Engineer: What is the starting design, and how does it sit? The target is a DUF4375 domain-containing protein from an Actinomycetales bacterium: MPDLDATEVWDRAIEYLADGLPEDAGYGDRHLTEALSVNGAIEANGMEQVFEAHDLAEAIIAFHWFGLVDVAEFLEEAPSRIGTNLDEDEEEDASNEYYDLEVVDRLAEALEEKLETNPEAFLPL

The binder is a nanobody, numbered sequentially along its chain: QVQLQESGGGLVQAGGSLRLSCAASGSTSGIKLMDWDRQAPGKQRELVATITSSGITEYADSVKGRFTISRDNAKNTVYLQMNSLKPEDTAVYYCNAKVEDSSGYVDEYWGQGTQVTVSS

The predicted pose of the binder on its target:
């Protein structure tokens, strides 16, 4: 078994959000960090702000890489479907659509799987 | 089931170009993501370029500006145009596909790889 612990890899990616991704990070670390960045931005700022302020391409690819196809496709189609200039009720509805995907729990499970199948994608601890 | 067949590898001088192809066959409608990965002797496999079924692309920093991934939907084929090749690009290049089945599970398929050798 590779000597990588999912909790430690996850916590390291959270630190990367604050400190920046190191140049020698693995491509799995990049994907995890991008997915967590968009998730955190949605939780902090709501759906509309994220659609206006973020380039979602890297997160879309990251969610595909983790096998979370429905999350990736939601992020790709939602900006045009949901739109902008949302009132409070519309923003709440959009957020509930996102929260129904259970992204954080599913990403944590996917990370455990990737550490078994693609340990080379992650920087050693 | 998806089968992937790479072609286009070979020997080229530094500064030259090659174009790799990856033809997908079988149950290709569920393909969501296709990658080019590479593995040099004594090194870990690394992701080189990625393309989604909708055309979104991403590249490793080491190849940005030199390599271009593209796809031809009619042929179910993904290409990697490699320009300005360097000796450090020498590796076996693998095609990979992530495919969602009718039950929502995502399976991963690999080609057998094609050797690219860049001489100085």

Analyst: Every structure here, and every verdict on binding, is computed rather than measured. The nanobody lies across a largely helical face. In CDR1, K32 forms a salt bridge with target E73, and L33 rests on target H64 and W65. CDR2 covers target A57, I60 and I61 and hydrogen-bonds to E76, while CDR3 meets target W65, G67 and V69. Framework residues R45 and D61 pair with target E120 and R30.

Engineer: Is T57I predicted to improve on the starting design?

Analyst: No, it is a large predicted step backward. Binder T57, in CDR2, only grazes target I61, and with isoleucine the nanobody has no reliable placement. So faint a contact doesn't explain the loss. The starting design remains the current lead.

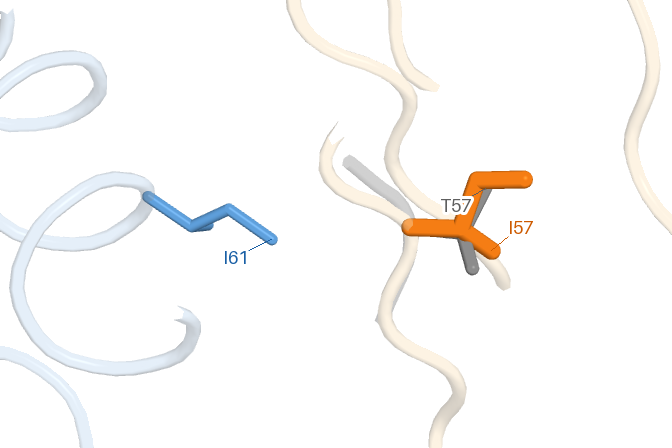
T57I is overlaid on the earlier pose near target I61, with the old side chain gray, the new one orange and target residues blue. Throughout, dashed lines are the polar contacts of just the one model drawn; the text goes by what most predictions agree on, which may be fewer bonds.

Engineer: How would binding shift with T57V+E58Y?

Analyst: It is predicted to weaken, so neither replacement stays. Binder E58 lies against target I61, close to the target's own E58. Tyrosine removes that like-charge pairing, yet the pose becomes uncertain. Its bulk may be a problem, but this round cannot separate the two replacements.

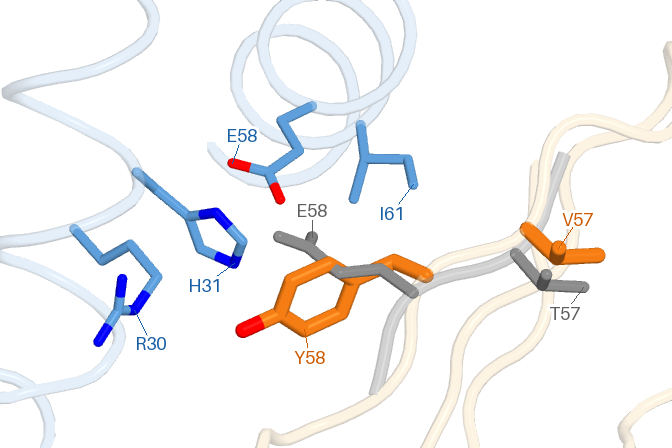
T57V+E58Y is shown with target R30, H31, E58 and I61.

Engineer: Does I56Y make this a weaker binder?

Analyst: Yes, much weaker in the prediction. Binder I56, in CDR2, nestles against target A57, I60, I61 and E76. Tyrosine yields no dependable pose, which suggests that a broad ring with a polar tip fits this mostly nonpolar patch poorly.

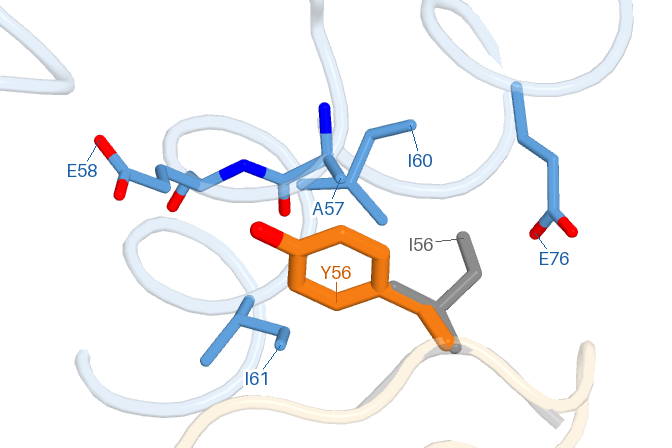
I56Y is overlaid on the earlier pose beside target A57, E58, I60, I61 and E76.

Engineer: Would E100L bind better or worse than the current lead?

Analyst: Far worse, as modelled. Binder E100, in CDR3, leans on target V69. Leucine might seem a natural partner for valine, but no convincing complex emerges, perhaps because this position needs a polar end.

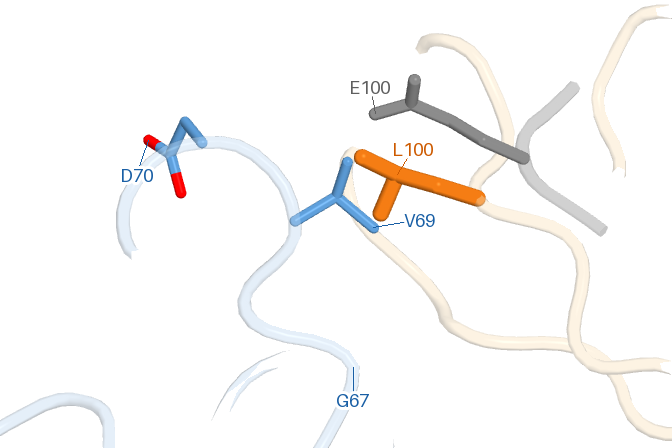
E100L is overlaid on the earlier pose beside target G67, V69 and D70.

Engineer: How would K32R+I56L change the interaction?

Analyst: It is predicted to weaken it sharply. Binder K32 touches target V69 and pairs with E73, while binder I56 covers the patch around target I60. Both replacements keep the chemistry and alter the shape, yet the variant cannot be placed with confidence. Neither can be blamed alone.

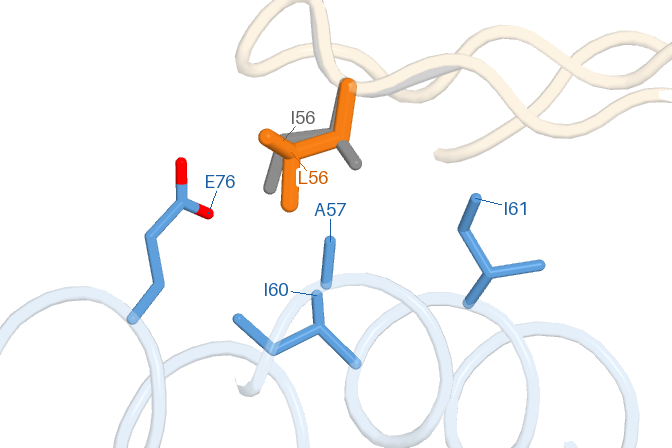
The I56L replacement is overlaid on the earlier pose beside target A57, I60, I61 and E76.

Engineer: True or false: I56R+V106N makes a weaker binder.

Analyst: True, predicted binding falls steeply. Arginine brings charge to the nonpolar patch under binder I56, and asparagine puts an amide where V106 of CDR3 rests on target G67. Either could cost hydrophobic contact, and no clear pose remains. The starting design is still the current lead.

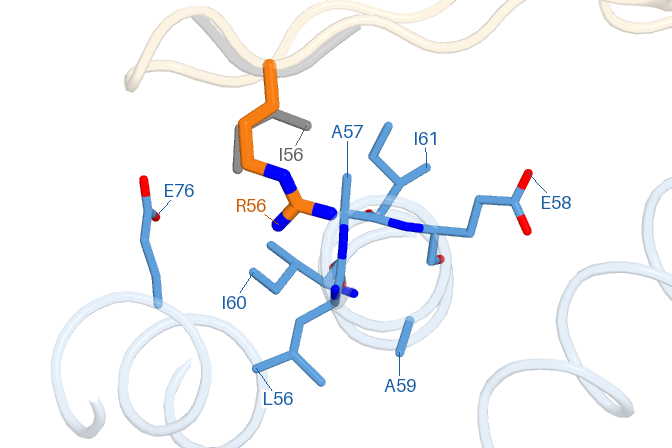
The I56R replacement is overlaid on the earlier pose beside target L56, A57, E58, A59, I60, I61 and E76.

Engineer: Is E100Q expected to be an improvement?

Analyst: Yes, a large predicted improvement, and it becomes the current lead. Glutamine rests on target V69 just as glutamate does, so the gain plausibly comes from shedding a negative charge against an acidic target. Leucine also sheds that charge and fares badly, so glutamine's shape or polar amide seems to matter too.

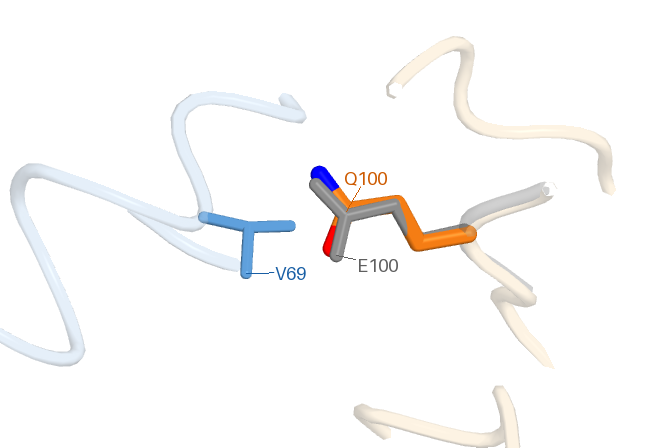
E100Q is shown with target V69.

Engineer: How would binding shift if the current lead took on E108Q?

Analyst: It is predicted to stay about level. Binder E108, in CDR3, has no persistent target contact, whereas glutamine hydrogen-bonds to target N118. An exposed hydrogen bond may merely replace one with water. The current lead keeps E108.

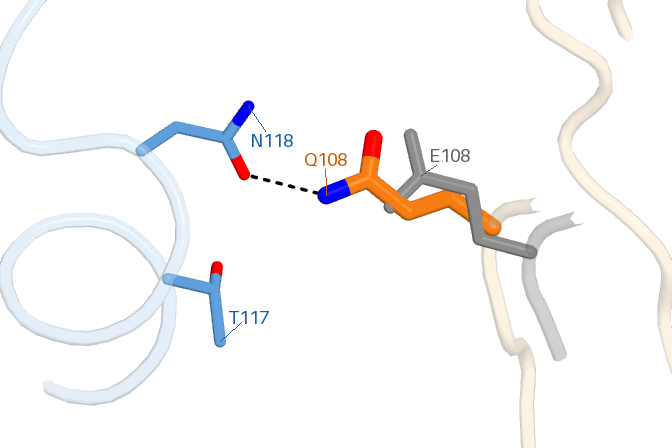
E108Q is shown with target T117 and N118.

Engineer: Does S54R weaken the binder?

Analyst: Yes, by a wide computed margin. Binder S54, in CDR2, hydrogen-bonds to target E76. Arginine lies against that glutamate but loses the bond and makes no salt bridge. Opposite charge apparently cannot stand in for a short, well-placed hydroxyl.

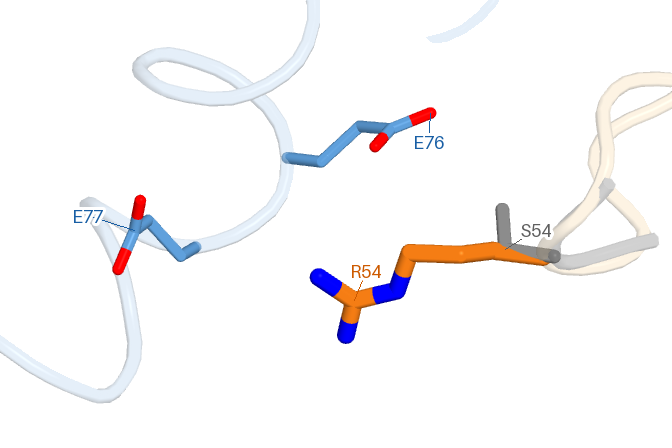
S54R is shown with target E76 and E77.

Engineer: Would I56R+T57V bind better or worse than the current lead?

Analyst: Much worse, by prediction. Binder I56's packing around target I60 and T57's light touch on target I61 give way to an unresolved pose. Both variants containing I56R fare badly, which fits a patch that dislikes charge, though neither isolates the arginine.

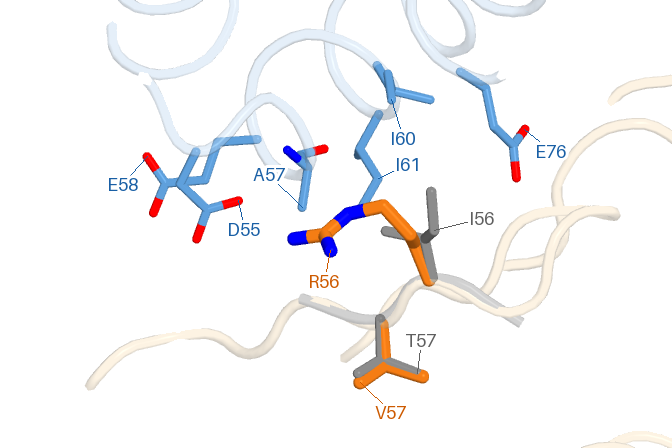
I56R+T57V is overlaid on the earlier pose beside target D55, A57, E58, I60, I61 and E76.

Engineer: How would T52M change the interaction?

Analyst: It would greatly weaken the modelled interaction. In the current lead, T52 of CDR2 just brushes target I61 and H64. Methionine could reach further, but it leaves the placement in doubt. A light contact may not mean there is room to fill.

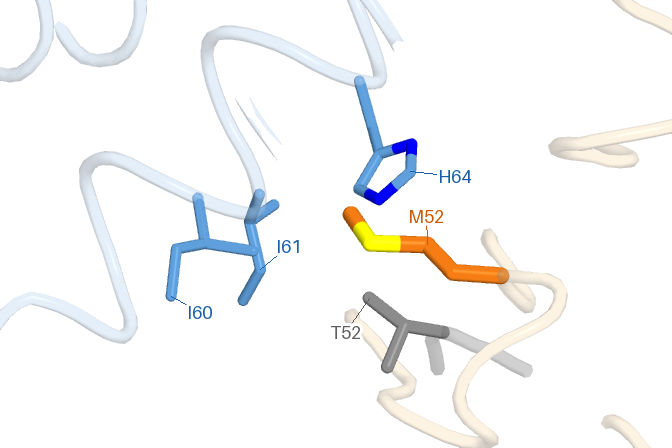
T52M is shown with target I60, I61 and H64.

Engineer: True or false: E58D makes the binder weaker.

Analyst: False; predicted binding barely shifts. In the current lead, binder E58 touches target I61 and forms a salt bridge with R30, but sits near the target's E34 and E58. The shorter aspartate gives up the bridge and packing while escaping E34, and binder K98 comes near target K114. Losses and relief may cancel, and glutamate stays.

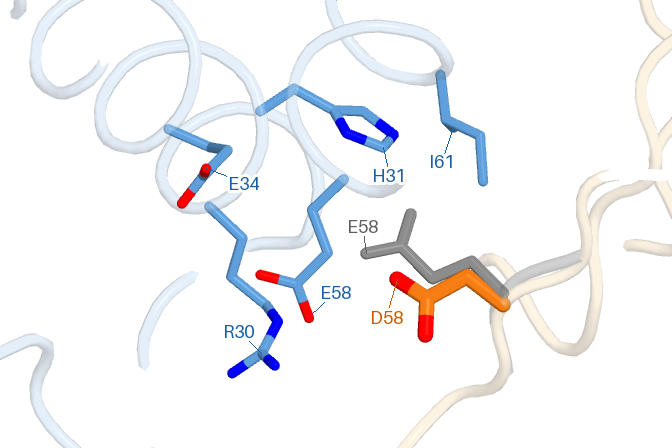
E58D is shown with target R30, H31, E34, E58 and I61.

Engineer: Is E58Y alone predicted to improve on the current lead?

Analyst: No, the prediction is a major setback. Tyrosine removes the repulsion from target E34 and E58, but cannot form the salt bridge to R30, and no trustworthy pose results. Since aspartate loses that bridge harmlessly, the ring's bulk or the missing charge is a likelier cause.

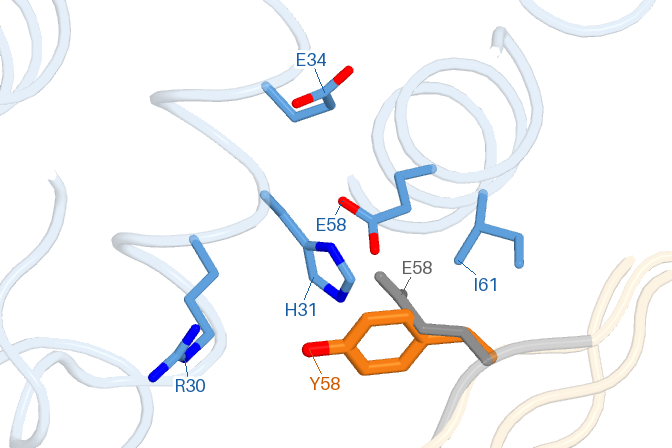
E58Y is shown with target R30, H31, E34, E58 and I61.

Engineer: How would binding shift with I56L by itself?

Analyst: It is predicted to strengthen, and I56L joins E100Q in the current lead. Leucine keeps the contacts with target A57, I60 and I61 and drops the one with E76. Its branching may suit the nonpolar patch better, even though binder K98 now approaches the like-charged target K114. This casts suspicion on K32R in the earlier pairing, although that variant also lacks E100Q.

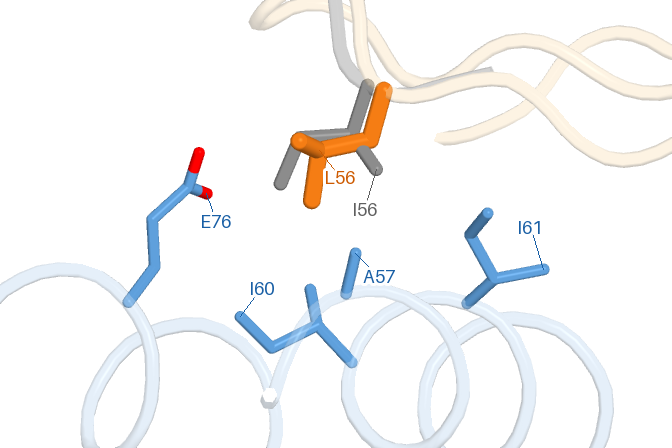
I56L is shown with target A57, I60, I61 and E76.

Engineer: Does L33R make this a weaker binder?

Analyst: Yes, far weaker as computed. Binder L33 lies on the rings of target H64 and W65, and with arginine the nanobody finds no settled position. Burying a charge in place of that hydrophobic contact is probably costly.

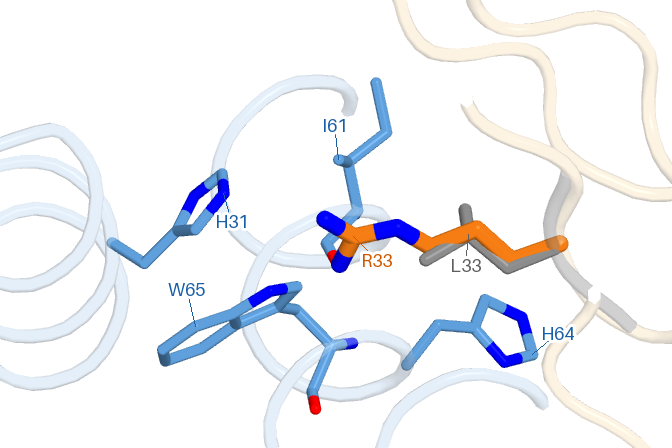
L33R is overlaid on the earlier pose beside target H31, I61, H64 and W65.

Engineer: Would S54N bind better or worse than the current lead?

Analyst: Worse, in the prediction. Asparagine hydrogen-bonds to target E76 as serine does, so the contacts don't explain the drop. Together with the arginine result, it suggests that this position prefers a small side chain. Serine stays.

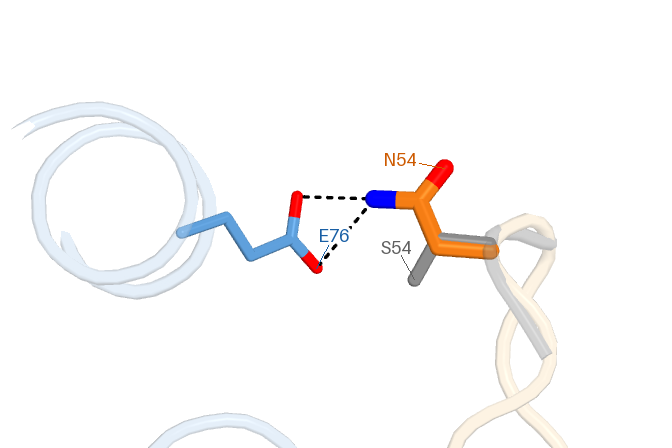
S54N is shown with target E76.

Engineer: How would K98H+S103T change the interaction?

Analyst: It is predicted to strengthen it, and both CDR3 replacements enter the current lead. Histidine keeps binder K98's contact with target W65 without the like-charge pairing with K114. Binder E108 also gains a salt bridge to target K114 and a hydrogen bond to N118. Binder position 103 has no lasting contact before or after, so charge relief at 98 is a plausible explanation, but neither replacement is tested alone.

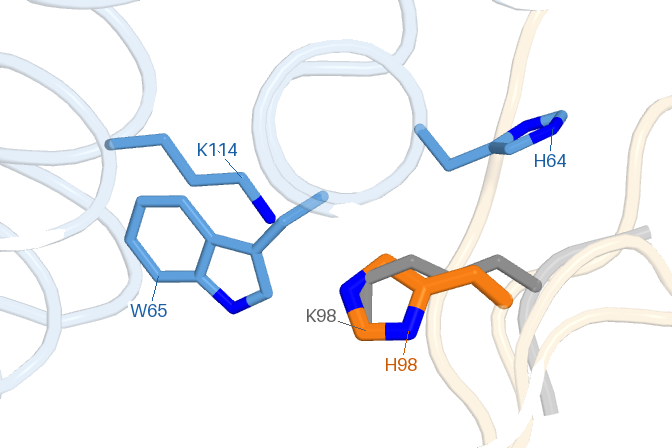
K98H is shown with target H64, W65 and K114.

Engineer: Which design is best overall?

Analyst: The one carrying I56L+K98H+E100Q+S103T, which has a confidently modelled interface and is predicted to bind far better than the start: QVQLQESGGGLVQAGGSLRLSCAASGSTSGIKLMDWDRQAPGKQRELVATITSSGLTEYADSVKGRFTISRDNAKNTVYLQMNSLKPEDTAVYYCNAHVQDSTGYVDEYWGQGTQVTVSS

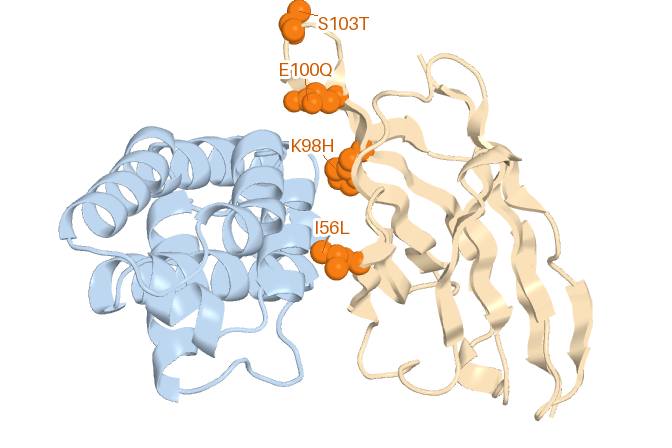
The whole final complex is shown with the target pale blue, the binder pale orange and the side chains that differ from the start as orange spheres.

Engineer: What does this target want from a binder?

Analyst: The predictions favor an aliphatic center, with binder L33 on target H64 and W65, and L56 on target A57, I60 and I61. Around it they favor small residues in CDR2: S54 bonded to target E76, and threonine at 52 and 57. In CDR3 they prefer neutral, polar Q100 on target V69 and, with less certain credit, H98 on target W65. Binder position 58 accepts either acidic residue. Salt bridges complete the modelled interface, joining binder K32, R45, D61 and E108 to target E73, E120, R30 and K114 respectively.

The predictions disfavor arginine on the nonpolar patches, bulkier side chains across CDR2, and leucine at binder position 100. On this surface they reward modest adjustments of shape and charge that preserve the central packing.